# Reading a minibinder interface on a DUF4238 protein

The target is a DUF4238 domain-containing protein from Bacillales, possibly a single domain of it: MEKRNNHYIPQFYLKGFLDQRVIPPREASVWVYDKHQGVLKQRGIHKVASLKGFYDLKLVTGEITTVIEDYFSKYIETPSSVILKKIINQIPINDDERIEFSYFIYFTLARVPNFLNYMSWFYKNSDKLNLNPKSYNNTRKLVEENHLPDGLTTLETMIEMSKIFVPKIYDMSWQFHIAPQNKYFLTSDNPVILNDPNSKKVYPSFSGWNNPNIHLTFPLDSTMCLRATWGNKRKTYVKASPRFIRAINFRTSFFSTRYIFSPRPIESPSLDGHFIYNKI

The starting binder has 71 residues: MTKREKLEEQLALLEEAKDEVQEMIAELEKDDDDDDDDDDKKKDIILLFLDILLYMIFAAKVMIKRKLKKL

Predicted starting complex, target first:
Amino acid sequence: MEKRNNHYIPQFYLKGFLDQRVIPPREASVWVYDKHQGVLKQRGIHKVASLKGFYDLKLVTGEITTVIEDYFSKYIETPSSVILKKIINQIPINDDERIEFSYFIYFTLARVPNFLNYMSWFYKNSDKLNLNPKSYNNTRKLVEENHLPDGLTTLETMIEMSKIFVPKIYDMSWQFHIAPQNKYFLTSDNPVILNDPNSKKVYPSFSGWNNPNIHLTFPLDSTMCLRATWGNKRKTYVKASPRFIRAINFRTSFFSTRYIFSPRPIESPSLDGHFIYNKI
Amino acid sequence: MTKREKLEEQLALLEEAKDEVQEMIAELEKDDDDDDDDDDKKKDIILLFLDILLYMIFAAKVMIKRKLKKL
């Protein structure tokens, strides 16, 4: 049975990572590295949809659904594409646009866990982790008694959780880092990352928010990366240092689930690295 | 107990569980001075478990709220 990518990344966003040096009549394309096959290929944006499992979301029941993708396409993509263009052009956004872009960041960060795989891995490893079964036993029982959610329940669950996490993203200080000429950001199938640069810790989607040192990073296109933090920032737009660009591109590549997208051919052994929790 | 009362009790227990899981996550986030690599790897795995559990608590709450609306 083929594995599927559990993230949804919209095509309007991937268009920001095209290799614009392609000479007509060839269509502009993106460099796609498949970490599972170890293969780098140049693809037109419309052919990205043919990548195995890239747009399909596998439910915790094992079903494949388009409900979450359809919601995202109808209610989040269109306003987010307009707001992204404003940000890239350094046009100020209002509070409503900041709210909408916070939802885009959240839904890009949030994952629907493959519950069956995680439950199996959890039972295999819980003794090794020295977890206190009493502290979660009643919760686990209640979760199991209420069955695995369907596609509409999964979407409603993500929406309910957004009420906690979208305000946190909105309340962070947003700073946009602009790549100098001849430098670029790449992206992946998992482009929003919460990390602590001091401890080097990277957090899952729903933890890390109480760490005052956390950075939320999100490559917006090949020229610009968002960094959100809990402190106040003096400047909304700054020049990205070479060190910052290298750190973002390494982190984005390493924590990708399968696919890395770049405006240039990529040559690095770090592209074969895998974050262990992407394989669960 | 009525069916509605049982469902409302389950929802209250899930709300308490949500708070407990969020506290466990917050506790694991406090220790930035720990430079033991093995402890950091255990904490990362525990955080992933708590992430999954938090999601499933919200999913159970959504399903129970639907059952209550049908009553």

The binder has two helices joined by an acidic loop. Helix 2 lies along a largely hydrophobic surface that includes target Y118, W121, F122, V143 and M161, and meets the stretch from Y203 to S207. Helix 1 touches target T139, L142 and the loop around N210.

Every structure and binding outcome here is a computed prediction, with no experimental measurement behind it. Edits are always in the binder, and each mutant is compared with the parent sequence, the best design up to that point.

## Around the target's P204 loop

Relative to the parent sequence, is E29P+I45M+D51M predicted to bind more tightly or more loosely?

Result: Much more loosely, with no reliable modelled pose. In the parent, binder E29 hydrogen-bonds to the backbone of target G208 through N210, D51 does the same at S205 through S207, and I45 rests on target W121 and L129. Proline can disrupt helix 1 and methionine cannot replace those hydrogen bonds, but no single edit can be blamed.

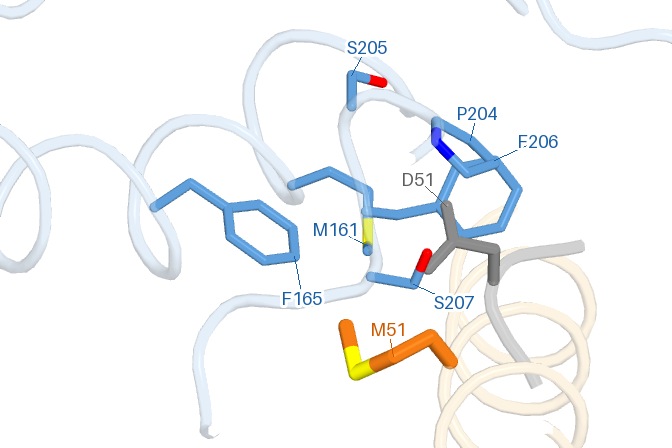
D51M is shown near target P204, S205, F206 and S207, with the old side chain gray, the new one orange and target residues blue. Dashes in these pictures mark polar contacts in a single prediction; some don't hold up in repeat predictions, and the text doesn't count them.

Does K30R+D44F weaken or strengthen the predicted grip?

Result: It strengthens it, and this mutant becomes the parent sequence. Early in helix 2, binder D44 touches only target Y277, whereas F44 reaches V202, Y203, P204, F275, I276 and Y277. An aromatic ring suits this nonpolar patch better than a carboxylate. Neither K30 nor R30 makes a lasting contact, so F44 is the likelier cause, though it is not tested alone.

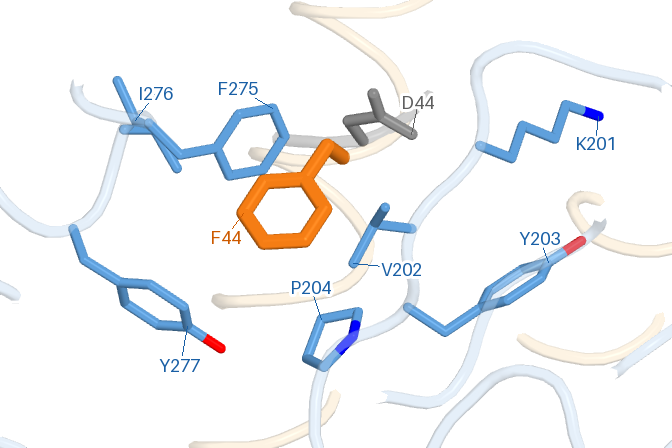
D44F is shown with target V202, Y203, P204, F275, I276 and Y277.

## Helix 1 and the middle of helix 2

Is the E20S+A60G mutant expected to bind worse?

Result: Yes, worse. Binder E20, in helix 1, hydrogen-bonds to target S135, and the shorter serine loses that contact. Position 60 only grazes target V143 before and after, but glycine tends to destabilize helices. Either edit could contribute.

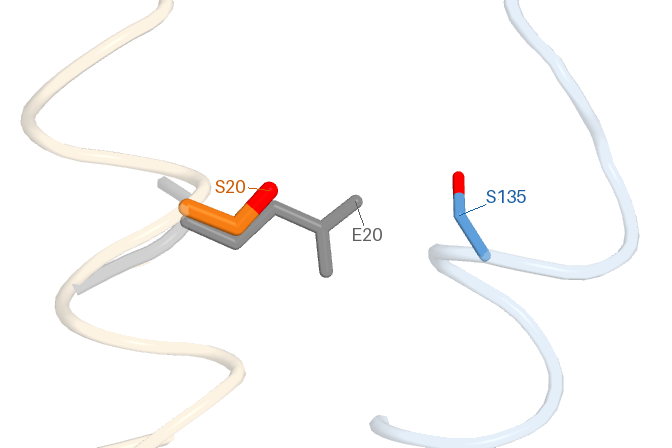
E20S is shown beside target S135.

Where does I52L fall in the predictions: stronger binder, weaker binder or no change?

Result: Essentially no change, so the parent stays. Binder I52, midway along helix 2, sits against target F115 and Y118. Leucine keeps both and adds M119 and F122. Both side chains seem to suit this hydrophobic spot, and the extra contacts bring no evident gain.

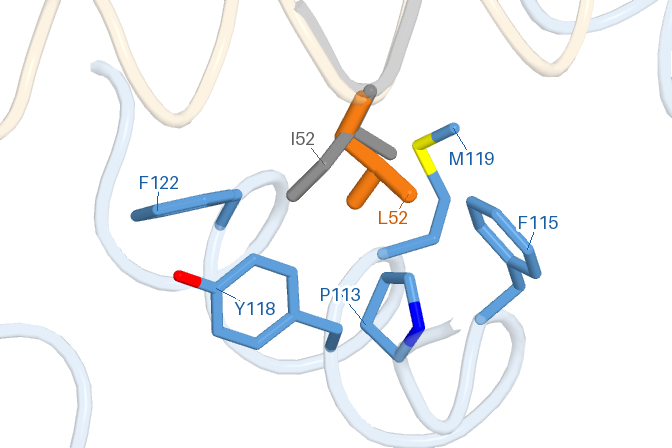
I52L is shown with target F115, Y118, M119 and F122.

Is F44S+I52T+R66E worse at binding than the parent in the model?

Result: Yes, worse. Serine at binder position 44 gives up the whole patch that phenylalanine covers. T52 still meets target F115 and Y118 and adds P113, but brings a hydroxyl into nonpolar surroundings. Near the end of helix 2, R66 has a hydrogen bond to target T153 and a salt bridge to E156, while E66 loses both and puts two negative charges together. All three edits are plausible costs.

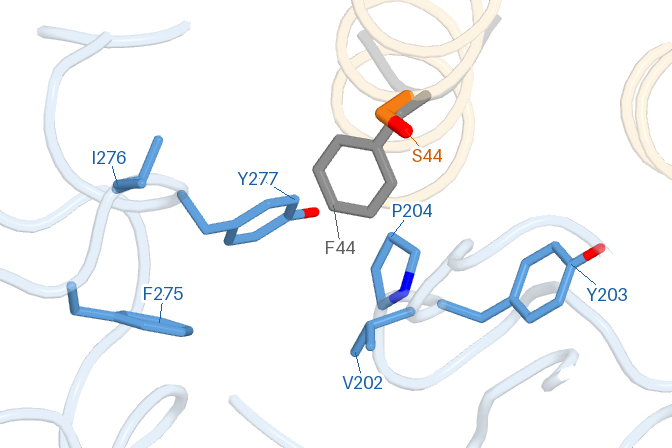
F44S is shown with target V202, Y203, P204, F275, I276 and Y277.

Is predicted binding diminished in the Y55S mutant?

Result: Yes, sharply, and the model finds no convincing placement for the binder. Binder Y55, in the middle of helix 2, nestles against target F115, T157 and M161. Serine retains a hydroxyl but has no ring, which suggests that nonpolar bulk is what this position supplies.

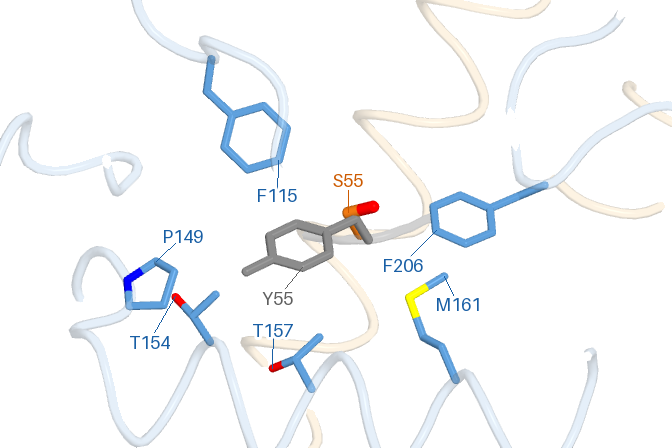
Y55S is laid onto the earlier design's pose, near target F115, T157 and M161.

Is Q22W+A60S modelled as a tighter or a looser binder than the parent?

Result: Neither; predicted affinity is about the same, and the edits are not kept. In helix 1, Q22 brushes target I164, while W22 leans on F165. Binder S60 makes only light contact with target L142, V143 and N146, and binder I46 loses target L131. These peripheral changes may be minor or may cancel.

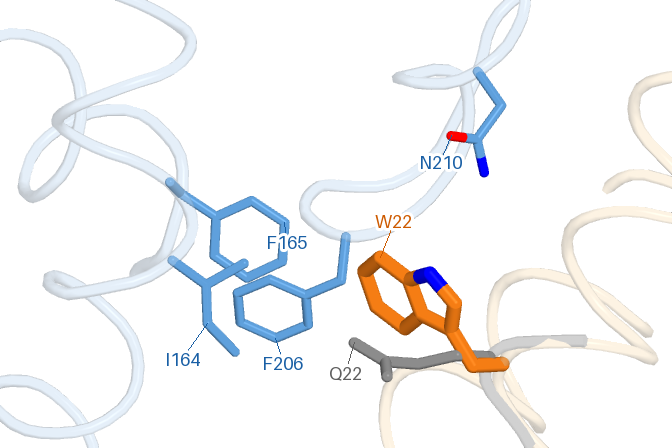
Q22W is shown with target I164, F165, F206 and N210.

Does E20I loosen or tighten the computed hold on the target?

Result: It loosens it. Isoleucine stays just within reach of target S135 but cannot hydrogen-bond to it. Elsewhere, binder F44 loses target Y277 and D51 gains a hydrogen bond to the S207 backbone. This single edit, like the earlier mutant containing E20S, suggests that position 20 benefits from a polar side chain long enough to reach S135.

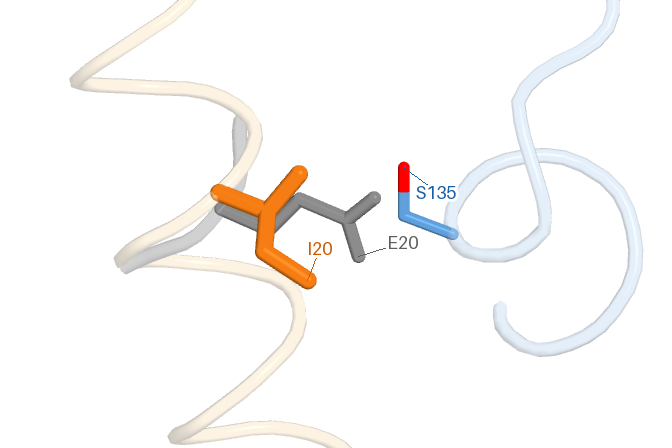
E20I is shown beside target S135.

## Along the face of helix 2

Will L47V+L53I bind the target worse, according to the prediction?

Result: Yes, far worse, and no dependable pose emerges. In the parent, binder L47 contacts target Y203, P204 and S207, and L53 contacts Y136 and T139. Both replacements remain hydrophobic but branch at the beta carbon, which alters their shape and suits a helix less well. That may contribute, though the contacts cannot explain so large a drop or assign it to one edit.

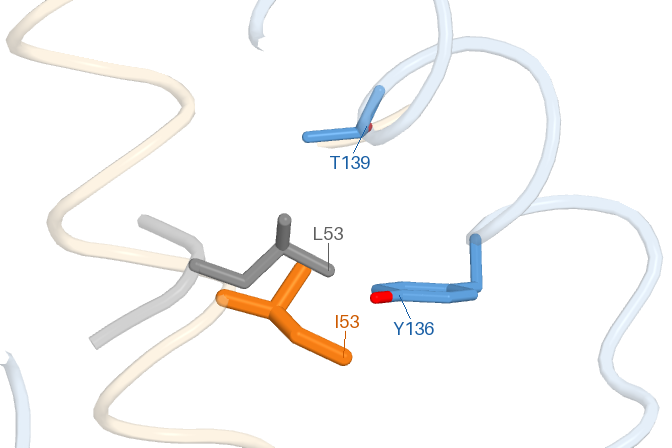
L53I is shown with target Y136 and T139.

Is E20I+L50Y+M63F predicted to be stronger, weaker or unchanged?

Result: Weaker. Binder I20 again lacks the hydrogen bond to target S135, and position 50 has no stable target contact as leucine or tyrosine. The flexible M63 touches target N146, H147 and T153, whereas F63 touches N146 and P149. Since E20I alone already lowers predicted binding, this says little about the other two edits.

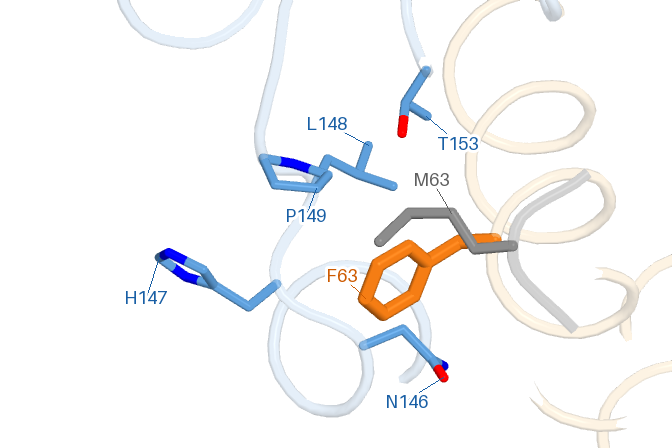
M63F is shown with target N146, H147, P149 and T153.

Is the F58R mutant expected to be a poorer binder than the parent?

Result: Yes, much poorer, with no trustworthy modelled complex. Binder F58 lies across target E160, M161 and I164. Arginine might in principle pair with E160, but it trades a flat, nonpolar ring for a flexible, charged chain. Covering M161 and I164 appears to matter more than matching the nearby charge.

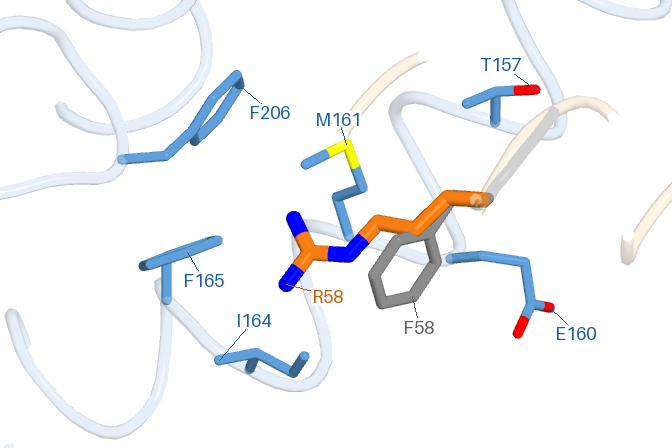
F58R is laid onto the earlier design's pose, near target E160, M161 and I164.

Does Y55F diminish modelled binding?

Result: No, it enhances it, and this mutant becomes the parent sequence. Binder F55 keeps target F115, T157 and M161 and adds T154. The tyrosine hydroxyl shows no hydrogen bond to the target, so removing it plausibly avoids burying an unpaired polar group. Together with Y55S, this points to a site that prefers a wholly nonpolar ring.

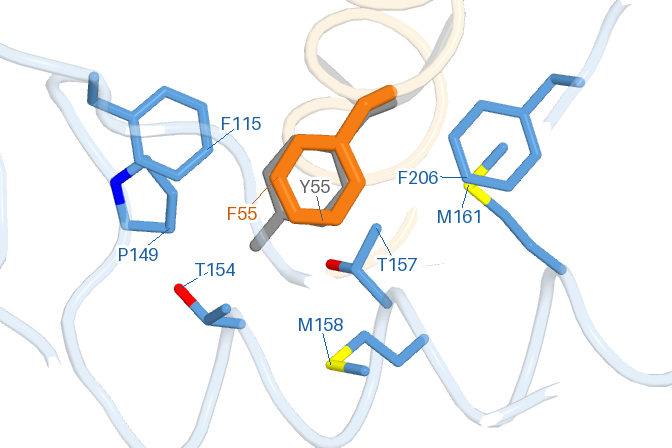
Y55F is shown with target F115, T154, T157 and M161.

## From target K201 to N211

Compared with the parent, is L28E+I45K+L47I tighter or looser in the prediction?

Result: Neither; the two are comparable, so the parent stays. Binder L28 skims target K201, while E28 forms a hydrogen bond with it through backbone atoms. K45 still rests on target W121, probably using the nonpolar stem of lysine. I47 keeps target Y203 and P204 but loses S207, and binder F44 loses Y203 and P204. Gains and losses may balance, and beta branching at position 47 is evidently tolerable in this combination.

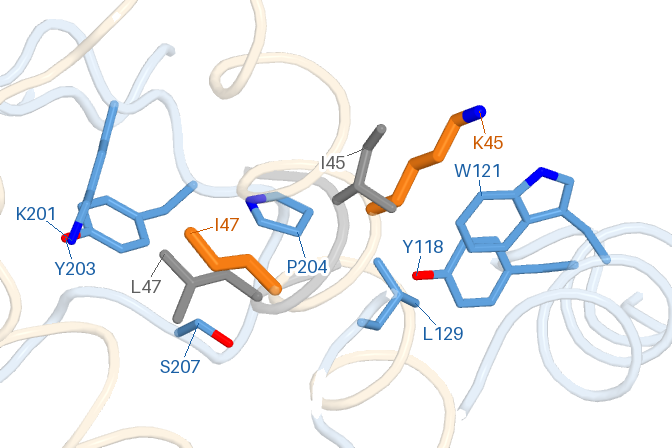
L47I and I45K are shown with target W121, Y203, P204 and S207.

Is the predicted grip weakened or strengthened by Q10N+E29D+D51S?

Result: Strengthened, and all three edits are carried forward. Binder N10 touches target L142 as Q10 does. D29 keeps the hydrogen bonds to the backbone of target G208 through N210, though it loses the one to the N210 side chain. S51 gives up the hydrogen bonds of D51 and its contact with target P204, retaining only F206.

Binder A26 and R30 now meet target N210, and I45 reaches I276. Shorter side chains may let the helices settle closer, or removing the charge at 51 may ease burial, but no edit is isolated. The D51 hydrogen bonds appear dispensable here, so their loss alone is unlikely to explain the earlier mutant containing D51M.

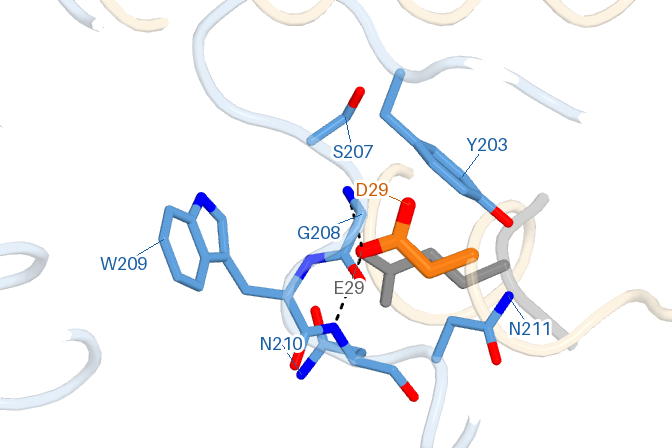
E29D is shown with target G208, W209, N210 and N211.

## What the target wants

The best design carries Q10N, E29D, K30R, D44F, D51S and Y55F. It is predicted to bind far better than the start, with a confidently modelled interface.

Its sequence is: MTKREKLEENLALLEEAKDEVQEMIAELDRDDDDDDDDDDKKKFIILLFLSILLFMIFAAKVMIKRKLKKL

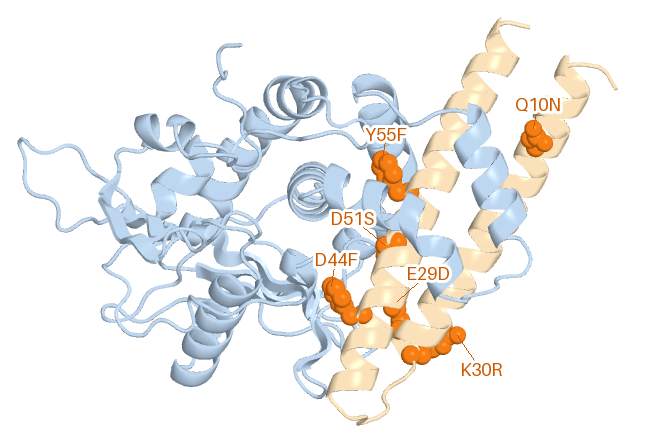
The whole final complex is shown with the target pale blue, the binder pale orange and the side chains that differ from the start as orange spheres.

The predictions favor a hydrophobic face on helix 2. The clearest evidence is for phenylalanine at binder positions 55 and 58, covering the target around T157, M161 and I164. Phenylalanine at 44, against target P204 and F275 through Y277, also looks favorable. Position 52 accepts isoleucine or leucine.

Around that face, the predictions favor E20 reaching target S135. With less direct support, they favor an acidic residue at 29 for the G208 to N210 backbone, a small serine at 51, and R66 paired with target E156.

The changes to avoid are serine at 55, arginine at 58 and loss of the hydrogen bond at 20. Proline at 29, glycine at 60, serine at 44, glutamate at 66 and the pair L47V+L53I also warrant caution, although their predicted costs appear only in mutants with several edits.